Interviewer: The target is the Bacillus cereus UPF0349 protein BC_4937: MIKPLIEFCVGNLASGSQAALEKLEKDPNLDVMEYGCLGYCGICFEGPFALVNGEVVQGATVEELVNNVYEYLDENPMF

The starting binder is an antibody Fv: VH: QVQLVQSGAEVKKPGASVKVSCKASGYDFTGYSIHWVRQAPGQGLEWMGYIYPASGKTKYNEKFRGKATMTSDTSASTAYMELSSLRSDDTAVYYCARADVLLMALDYWGQGTTVTVSS VL: DIVMTQSPSTLSASVGDRVTITCKASQDVRFLLAWYQQKPGKAPKLLISDADTLQSGVPSRFSGSGSGTEFTLTISSLQPDDFATYFCQQTSSSSLTFGQGTKLEIK

Computed backbone of the complex, before any changes:
Amino acid sequence: MIKPLIEFCVGNLASGSQAALEKLEKDPNLDVMEYGCLGYCGICFEGPFALVNGEVVQGATVEELVNNVYEYLDENPMF
Amino acid sequence: QVQLVQSGAEVKKPGASVKVSCKASGYDFTGYSIHWVRQAPGQGLEWMGYIYPASGKTKYNEKFRGKATMTSDTSASTAYMELSSLRSDDTAVYYCARADVLLMALDYWGQGTTVTVSS
Amino acid sequence: DIVMTQSPSTLSASVGDRVTITCKASQDVRFLLAWYQQKPGKAPKLLISDADTLQSGVPSRFSGSGSGTEFTLTISSLQPDDFATYFCQQTSSSSLTFGQGTKLEIK
């Protein structure tokens, strides 16, 4: 039905979050998108991040980012 | 080359505490979480919680909240789990394991630490 | 918490048999399921991640399938080294859970 939207900034992907995008793209229940600039340039330099349904999710590492995305979805179910 | 080496077996009395160590080598310790898994004699595997060494973030199985405390020392590439107020039903083998979240699995395990609690 | 239920709890089989172990989740875990093998006195060993991805060094007679709430581990032709206890684990929830285990014994 409606899938959660995961959005990555191309600059953040180039700085190390690409593996997170690749892992999340494998999940058929998620819509994963990449964009040139999401307006979060300050956060881009702080470490891995993504938007989950418009909300900023960060991690200290790529591994932690993916975990935090799934924790966010667990805690914020759609419907 | 990834290796997790745990501290040796412990025999404790009820009411004591124990701190199990898990020393990692062969990979970037801060890049992966460390999970702790319990196995009581003759029983299955029970997830206790994790720590992310890079941030210090932890999550506990509610069953072990207040019983287990997970910490790490990044300079020593070592994770720790402390069990407090030991009871005889805390007798188990305790494993540390590395999670690779890109696999979404526990890909390398320590050898296990036997903790025996007896009066 | 997501309850993982394995069946059967114990399975007796002979060398050469095709063996199937089932794991059922109490709610949708997508494809986020792992399988482990544990021999007596040893730590568990990861066999399969993401329901069907065989880990490096694991013999090709092992395979996994399923998604959502029902998953299977299959050993196509049982070997003596395969007698062990097998656990499934969901990694969809931030609170991880294991199945209760399936002991595979020699008949």
């Amino acid at each position: 039905m409606i899938k959660p939207l995961i959005e990555f900034c191309v600059g953040n992907l180039a700085s190390g979050s690409q593996a997170a995008l690749e892992k999340l793209e494998k999940d058929p229940n998620l819509d994963v998108m990449e964009y040139g600039c999401l307006g979060y340039c300050g956060i881009c330099f702080e470490g891995p991040f993504a938007l989950v349904n418009g909300e900023v999710v960060q991690g200290a590492t790529v591994e932690e980012l993916v975990n935090n995305v799934y924790e966010y979805l667990d805690e914020n179910p759609m419907f | 080359q990834v290796q997790l080496v745990q501290s040796g077996a412990e025999v404790k009395k009820p009411g004591a505490s124990v701190k199990v160590s898990c020393k990692a080598s062969g990979y970037d310790f801060t890049g992966y979480s460390i999970h702790w898994v319990r196995q009581a004699p003759g029983q299955g595997l029970e997830w206790m919680g994790y720590i992310y060494p890079a941030s210090g973030k932890t999550k506990y199985n509610e069953k072990f909240r207040g019983k287990a405390t997970m910490t790490s020392d990044t300079s020593a590439s070592t994770a720790y789990m402390e069990l407090s107020s030991l009871r005889s039903d805390d007798t188990a083998v305790y494993y540390c394991a590395r999670a690779d979240v890109l696999l979404m699995a526990l890909d390398y395990w320590g050898q296990g630490t036997t903790v025996t609690v007896s009066s | 918490d997501i309850v993982m239920t394995q069946s059967p709890s114990t399975l007796s089989a002979s060398v050469g048999d095709r063996v199937t172990i089932t794991c059922k989740a109490s709610q949708d875990v997508r494809f986020l399921l792992a399988w482990y093998q544990q021999k007596p006195g040893k730590a568990p060993k990861l066999l399969i991640s993401d329901a069907d991805t065989l880990q490096s060094g694991v013999p090709s007679r092992f395979s996994g399938s399923g998604s959502g709430t029902e998953f299977t581990l299959t050993i196509s032709s049982l070997q003596p080294d395969d007698f062990a206890t097998y656990f499934c684990q969901q990694t969809s929830s931030s609170s991880l859970t294991f199945g209760q285990g399936t002991k595979l014994e020699i008949k």

Where do they meet?

Designer: Mainly on two helical stretches of the target, one carrying A19, K23 and K26, the other the acidic run from E63 to D74, which includes V66, N67 and Y70. Binder residues are marked HC for heavy chain or LC for light chain, numbered sequentially along each. All structures and binding changes here are computed predictions, unconfirmed by measurement.

Interviewer: Is HC A99E with LC T53D and LC L96K a gain-of-affinity combination? HC A99 only grazes target E63, and the other two make no lasting contact.

Designer: Yes, predicted affinity improves, and this mutant becomes the running best. LC K96 brushes target N67, while HC E99 and LC D53 hold nothing steadily. Elsewhere, HC K59 gains a salt bridge to target E75, and LC R30 leaves target N29. These contacts don't single out a responsible mutation.

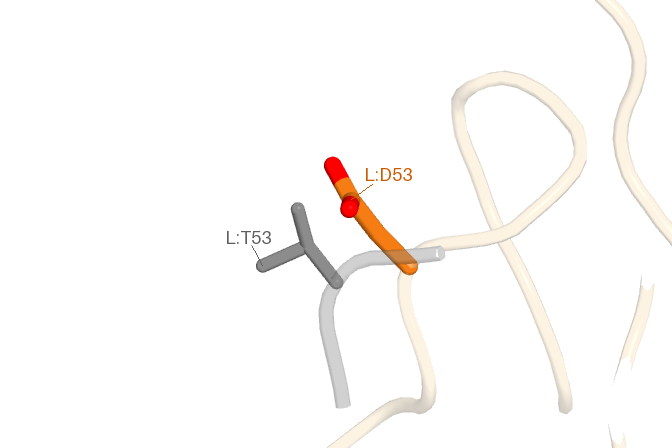
LC T53D, with no target residue near enough to draw; close-ups show old side chains in gray, new ones in orange and target residues in blue. Here and below, any dashes link polar atoms that lie close in one sampled model; only those that persist from model to model count as bonds in the text.

Interviewer: Assess whether LC T91S damages binding. The threonine has no stable contact with the target.

Designer: It doesn't; predicted binding is stable, and the running best stands. Serine makes no steady contact either, so the missing methyl group probably matters little.

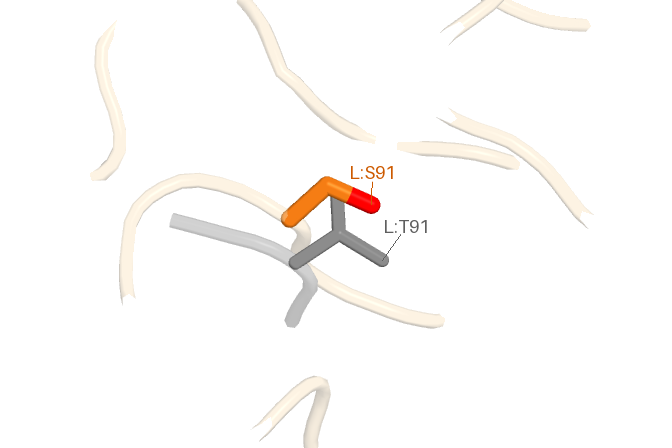
LC T91S, with no target residue close enough to show.

Interviewer: What do LC Q27Y and LC S93Y do to affinity? Only the serine has a regular partner, target D74.

Designer: Nothing meaningful in the prediction, so neither is kept. Both tyrosines lie against target D74, and LC Y93 also hydrogen-bonds to it and touches target E71. But the binder shifts, and HC Y50 trades its hydrogen bonds to target N67 and E71 for one to E64. Gains and losses may cancel.

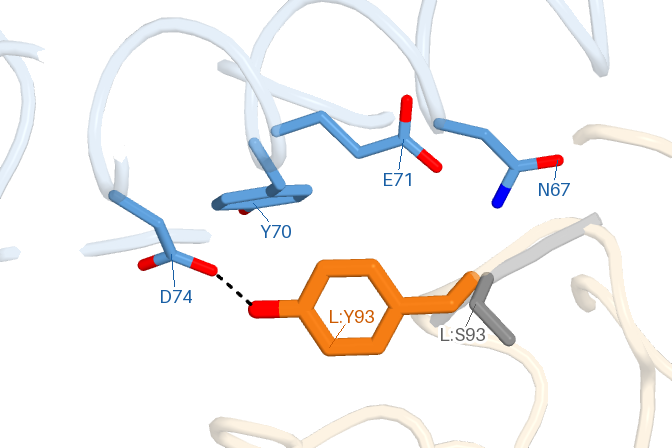
LC S93Y near target N67, Y70, E71 and D74, with the old binder laid onto the new pose.

Interviewer: HC Y32 rests on target E63, and LC F31 on target D27 and P28. Does HC Y32L with LC F31K gain affinity?

Designer: No, computed affinity is about unchanged, and both are dropped. The leucine still meets target E63, while the lysine finds no lasting partner. The ring contacts of LC F31 therefore look dispensable here.

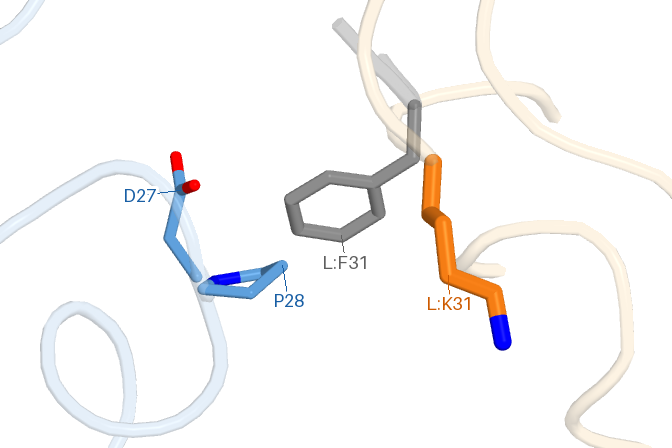
LC F31K beside target D27 and P28.

Interviewer: Assess whether HC S55R, LC F31K and LC L32E damage binding. HC S55 hydrogen-bonds to target E64, LC F31 touches target D27 and P28, and LC L32 lies against target Y70.

Designer: They do; predicted binding suffers badly, and the mutant is discarded. It has no reliable pose to read contacts from. Since LC F31K is tolerated in the previous mutant, suspicion falls on the other two. Glutamate would put a charge against a tyrosine ring, and arginine may be too long for the serine's place.

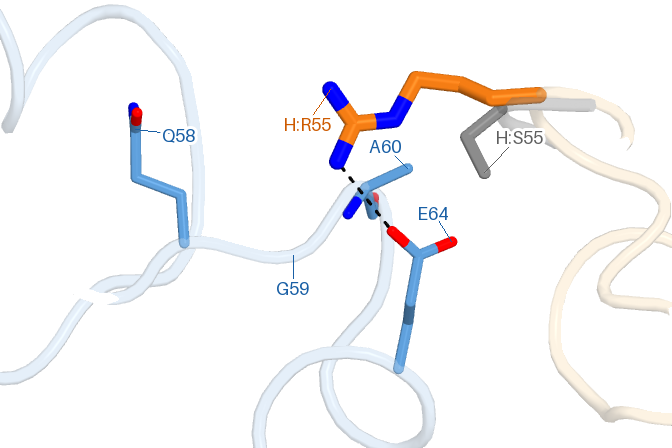
HC S55R with target Q58, G59, A60 and E64.

Interviewer: What does HC V101I do to affinity? The valine sits against target E63, V66 and N67, with a backbone hydrogen bond to E63.

Designer: Modelled affinity holds steady, so valine stays. Isoleucine touches the same three residues without the hydrogen bond, and its extra carbon apparently buys nothing.

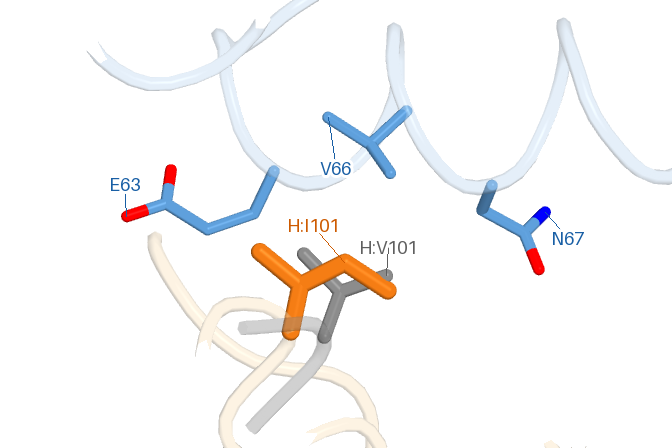
HC V101I against target E63, V66 and N67.

Interviewer: HC Y52 contacts target E63, E64 and N67, HC L102 makes a backbone hydrogen bond to target K23, and LC R30 pairs with target D27. Do HC Y52K, HC L102N and LC R30W together improve affinity?

Designer: No, they sharply reduce predicted affinity and are not kept. The binder cannot be placed with confidence. Losing an aromatic surface, a hydrophobic side chain and a salt bridge at once may be too much, but their effects can't be separated.

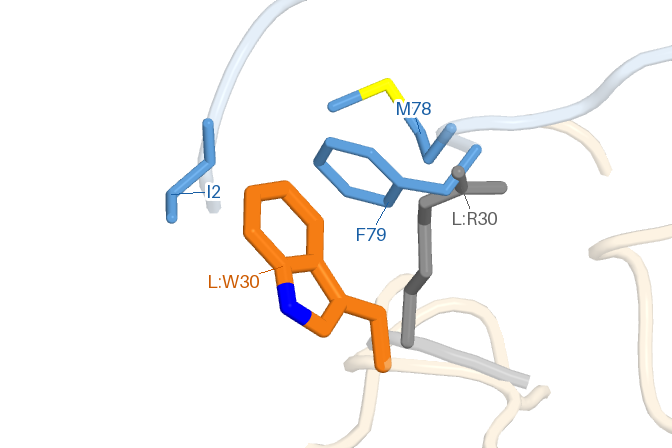
LC R30W with target I2, M78 and F79, the old binder overlaid on the new pose.

Interviewer: Assess whether HC V101A, HC L102I and LC S94T harm binding. The valine touches target E63, V66 and N67, the leucine's backbone bonds to target K23, and the serine meets target E71.

Designer: They don't; computed binding is stable, and the running best is unchanged. Alanine keeps only target E63, while isoleucine spreads over target A19, K23, E63 and V66, perhaps compensating. Threonine stays on target E71.

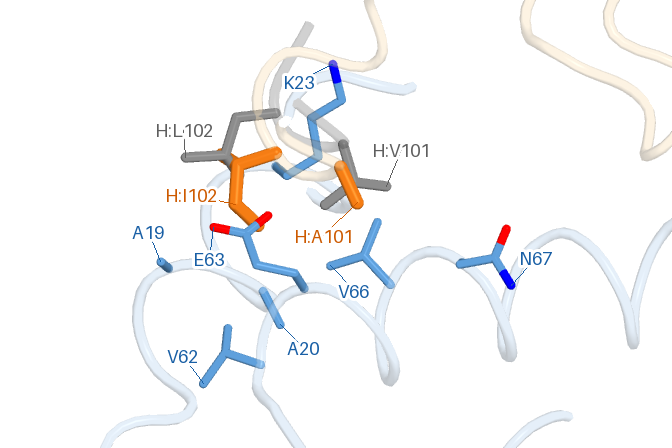
HC L102I and HC V101A among target A19, K23, E63, V66 and N67.

Interviewer: What do HC Y32K, HC Y52R and HC K59R do to affinity? Both tyrosines touch target E63, HC Y52 also covers target E64 and N67, and the lysine bridges to target E75.

Designer: They lower it greatly in the prediction, leaving no trustworthy pose, and none is retained. Positive charge facing an acidic helix is apparently not enough. Both mutants that replace HC Y52 fare badly, which suggests its ring matters, though neither isolates it.

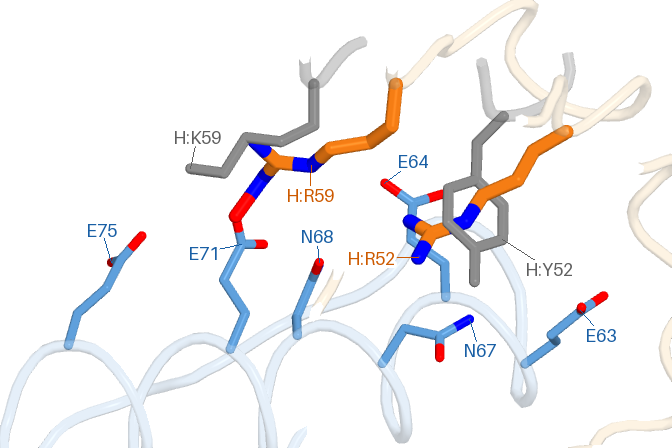
HC Y52R and HC K59R facing target E63, E64, N67, E71 and E75.

Interviewer: Is HC V101M a gain-of-affinity substitution? Again, the valine contacts target E63, V66 and N67.

Designer: Yes, predicted affinity improves, making this the running best. Methionine lies along target E63, E64 and N67. HC Y52 leaves target N67 and gains a hydrogen bond to target T61, and HC L102 reaches target E63. The flexible, unbranched chain may let its neighbours settle in a way isoleucine doesn't.

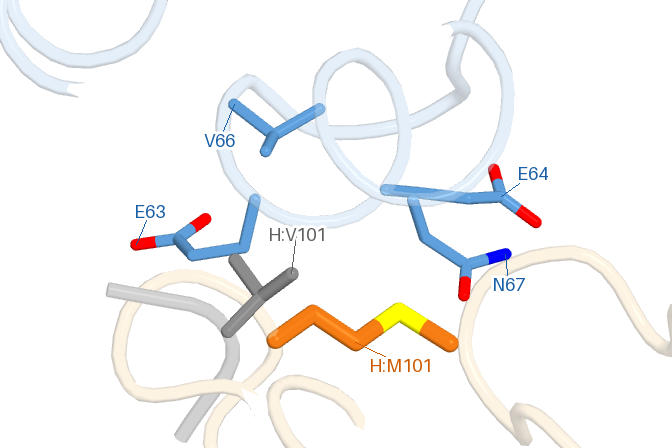
HC V101M beside target E63, E64, V66 and N67.

Interviewer: Assess whether HC M101A damages binding, given the methionine's contacts with target E63, E64 and N67.

Designer: It doesn't; modelled binding is stable, though methionine stays in the running best. Alanine touches only target E63, and HC Y52 returns from target T61 to N67. So neither side-chain length nor that hydrogen bond clearly explains methionine's gain.

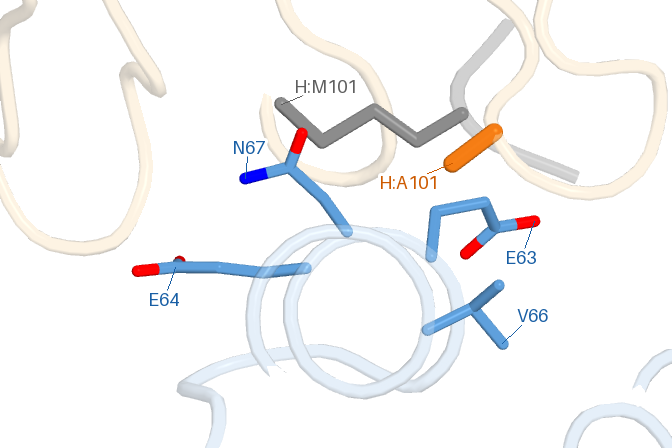
HC M101A beside target E63, E64, V66 and N67.

Interviewer: What do HC E99L, HC M101V and LC K96L do to affinity? The glutamate has no steady partner, the methionine covers target E63, E64 and N67, and the lysine grazes target N67.

Designer: Nothing meaningful; predicted affinity holds, as does the running best. The pose moves, putting HC L99 on target E63 and HC V101 on target A19, V62 and E63, with LC L96 free. Two earlier mutations are undone without evident cost, so their value probably depends on their surroundings.

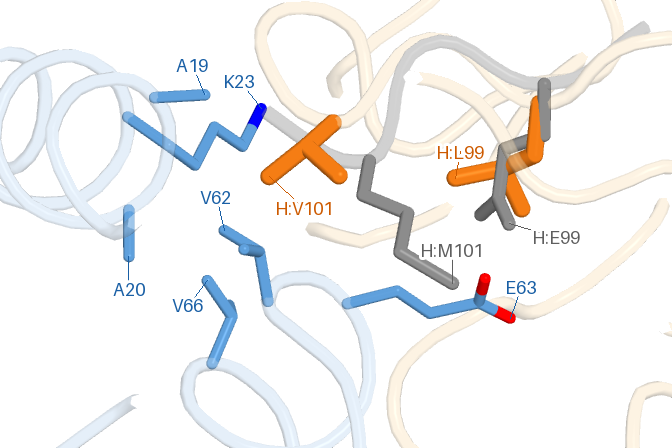
HC M101V and HC E99L near target A19, V62, E63 and V66, with the old binder laid onto the new pose.

Interviewer: Is HC M101W with HC L102Y and LC D50I a gain-of-affinity combination? The methionine touches target E63, E64 and N67, the leucine target A19, K23, E63 and V66, and the aspartate forms a salt bridge with target K23.

Designer: No, computed affinity falls steeply, no dependable pose emerges, and the mutant is dropped. Two large rings may crowd the space between the helices, and isoleucine cannot balance the lysine's charge. Either could be responsible.

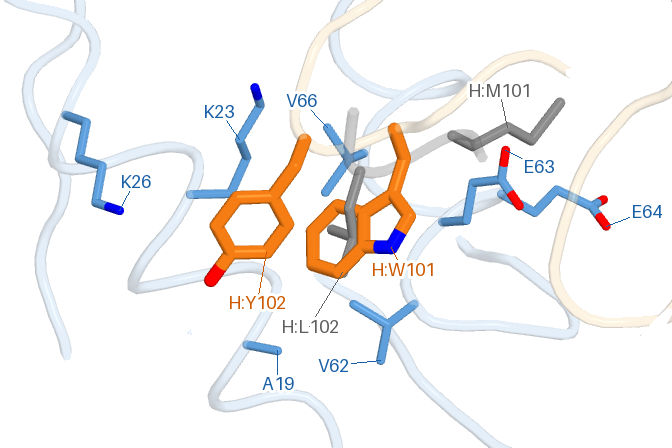
HC M101W and HC L102Y with target A19, K23, K26, E63 and V66.

Interviewer: Assess whether HC L106M and LC S92K damage binding. The leucine makes no lasting target contact, and the serine just brushes target Y70.

Designer: They don't; predicted binding improves, giving a new running best. LC K92 forms a salt bridge with target D74, lies against Y70 and makes a backbone hydrogen bond to N67. HC M106 stays off the target. The pose shifts, moving HC Y50 from target N67 and E71 to E64 and bringing HC E99 near the like charge of target E63. Lysine's hydrocarbon stem and charged tip plausibly suit a tyrosine beside an aspartate, but the methionine may contribute indirectly.

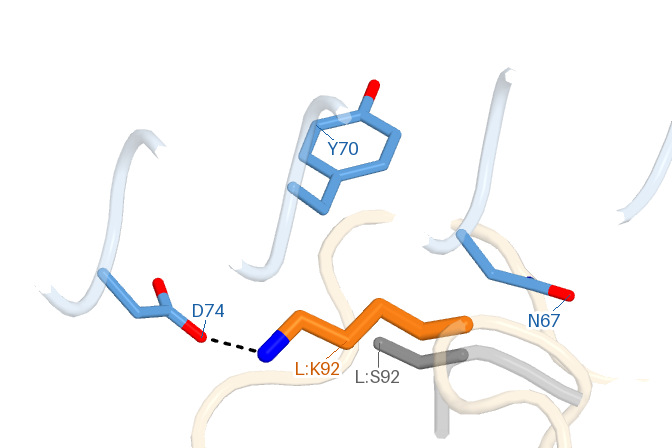
LC S92K with target N67, Y70 and D74, the old binder overlaid on the new pose.

Interviewer: Which design is best overall?

Designer: The one carrying HC A99E, V101M and L106M with LC T53D, S92K and L96K: VH: QVQLVQSGAEVKKPGASVKVSCKASGYDFTGYSIHWVRQAPGQGLEWMGYIYPASGKTKYNEKFRGKATMTSDTSASTAYMELSSLRSDDTAVYYCAREDMLLMAMDYWGQGTTVTVSS VL: DIVMTQSPSTLSASVGDRVTITCKASQDVRFLLAWYQQKPGKAPKLLISDADDLQSGVPSRFSGSGSGTEFTLTISSLQPDDFATYFCQQTKSSSKTFGQGTKLEIK

It is predicted to bind far better than the start, with moderate confidence in the modelled interface.

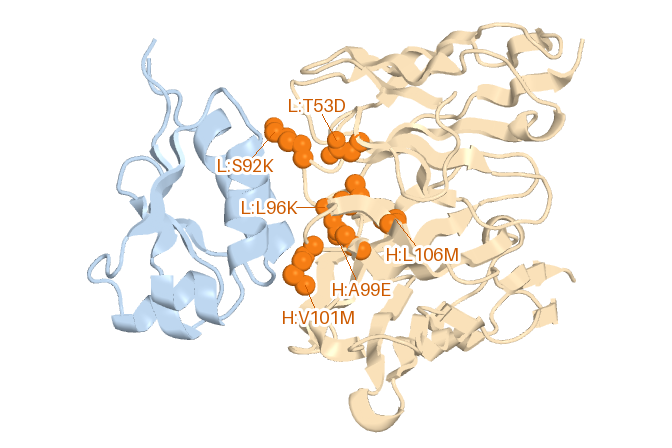
The whole final complex, with the target pale blue, the binder pale orange and side chains that differ from the start as orange spheres.

Interviewer: What does this target want from a binder?

Designer: The predictions favor locally matched charges around a hydrophobic centre. Acidic LC D50 and D53 face the target's K23 and K26 patch, while basic LC R30 and K92 pair with target D74 and, with LC L32, surround target Y70. Between them, HC M101 and M104 cover target A19, V62, E63 and V66, and the backbone of HC L102 and L103 holds target K23. Aromatic HC Y50 and Y52 meet target E64 and T61.

HC 101 accepts small or medium nonpolar side chains. The predictions argue against bulky rings at HC 101 and 102, basic replacements for HC Y52 or S55, a charge at LC 32, and losing the charges at LC 30 or 50. Each of those warnings comes from combined mutations, so none is established alone.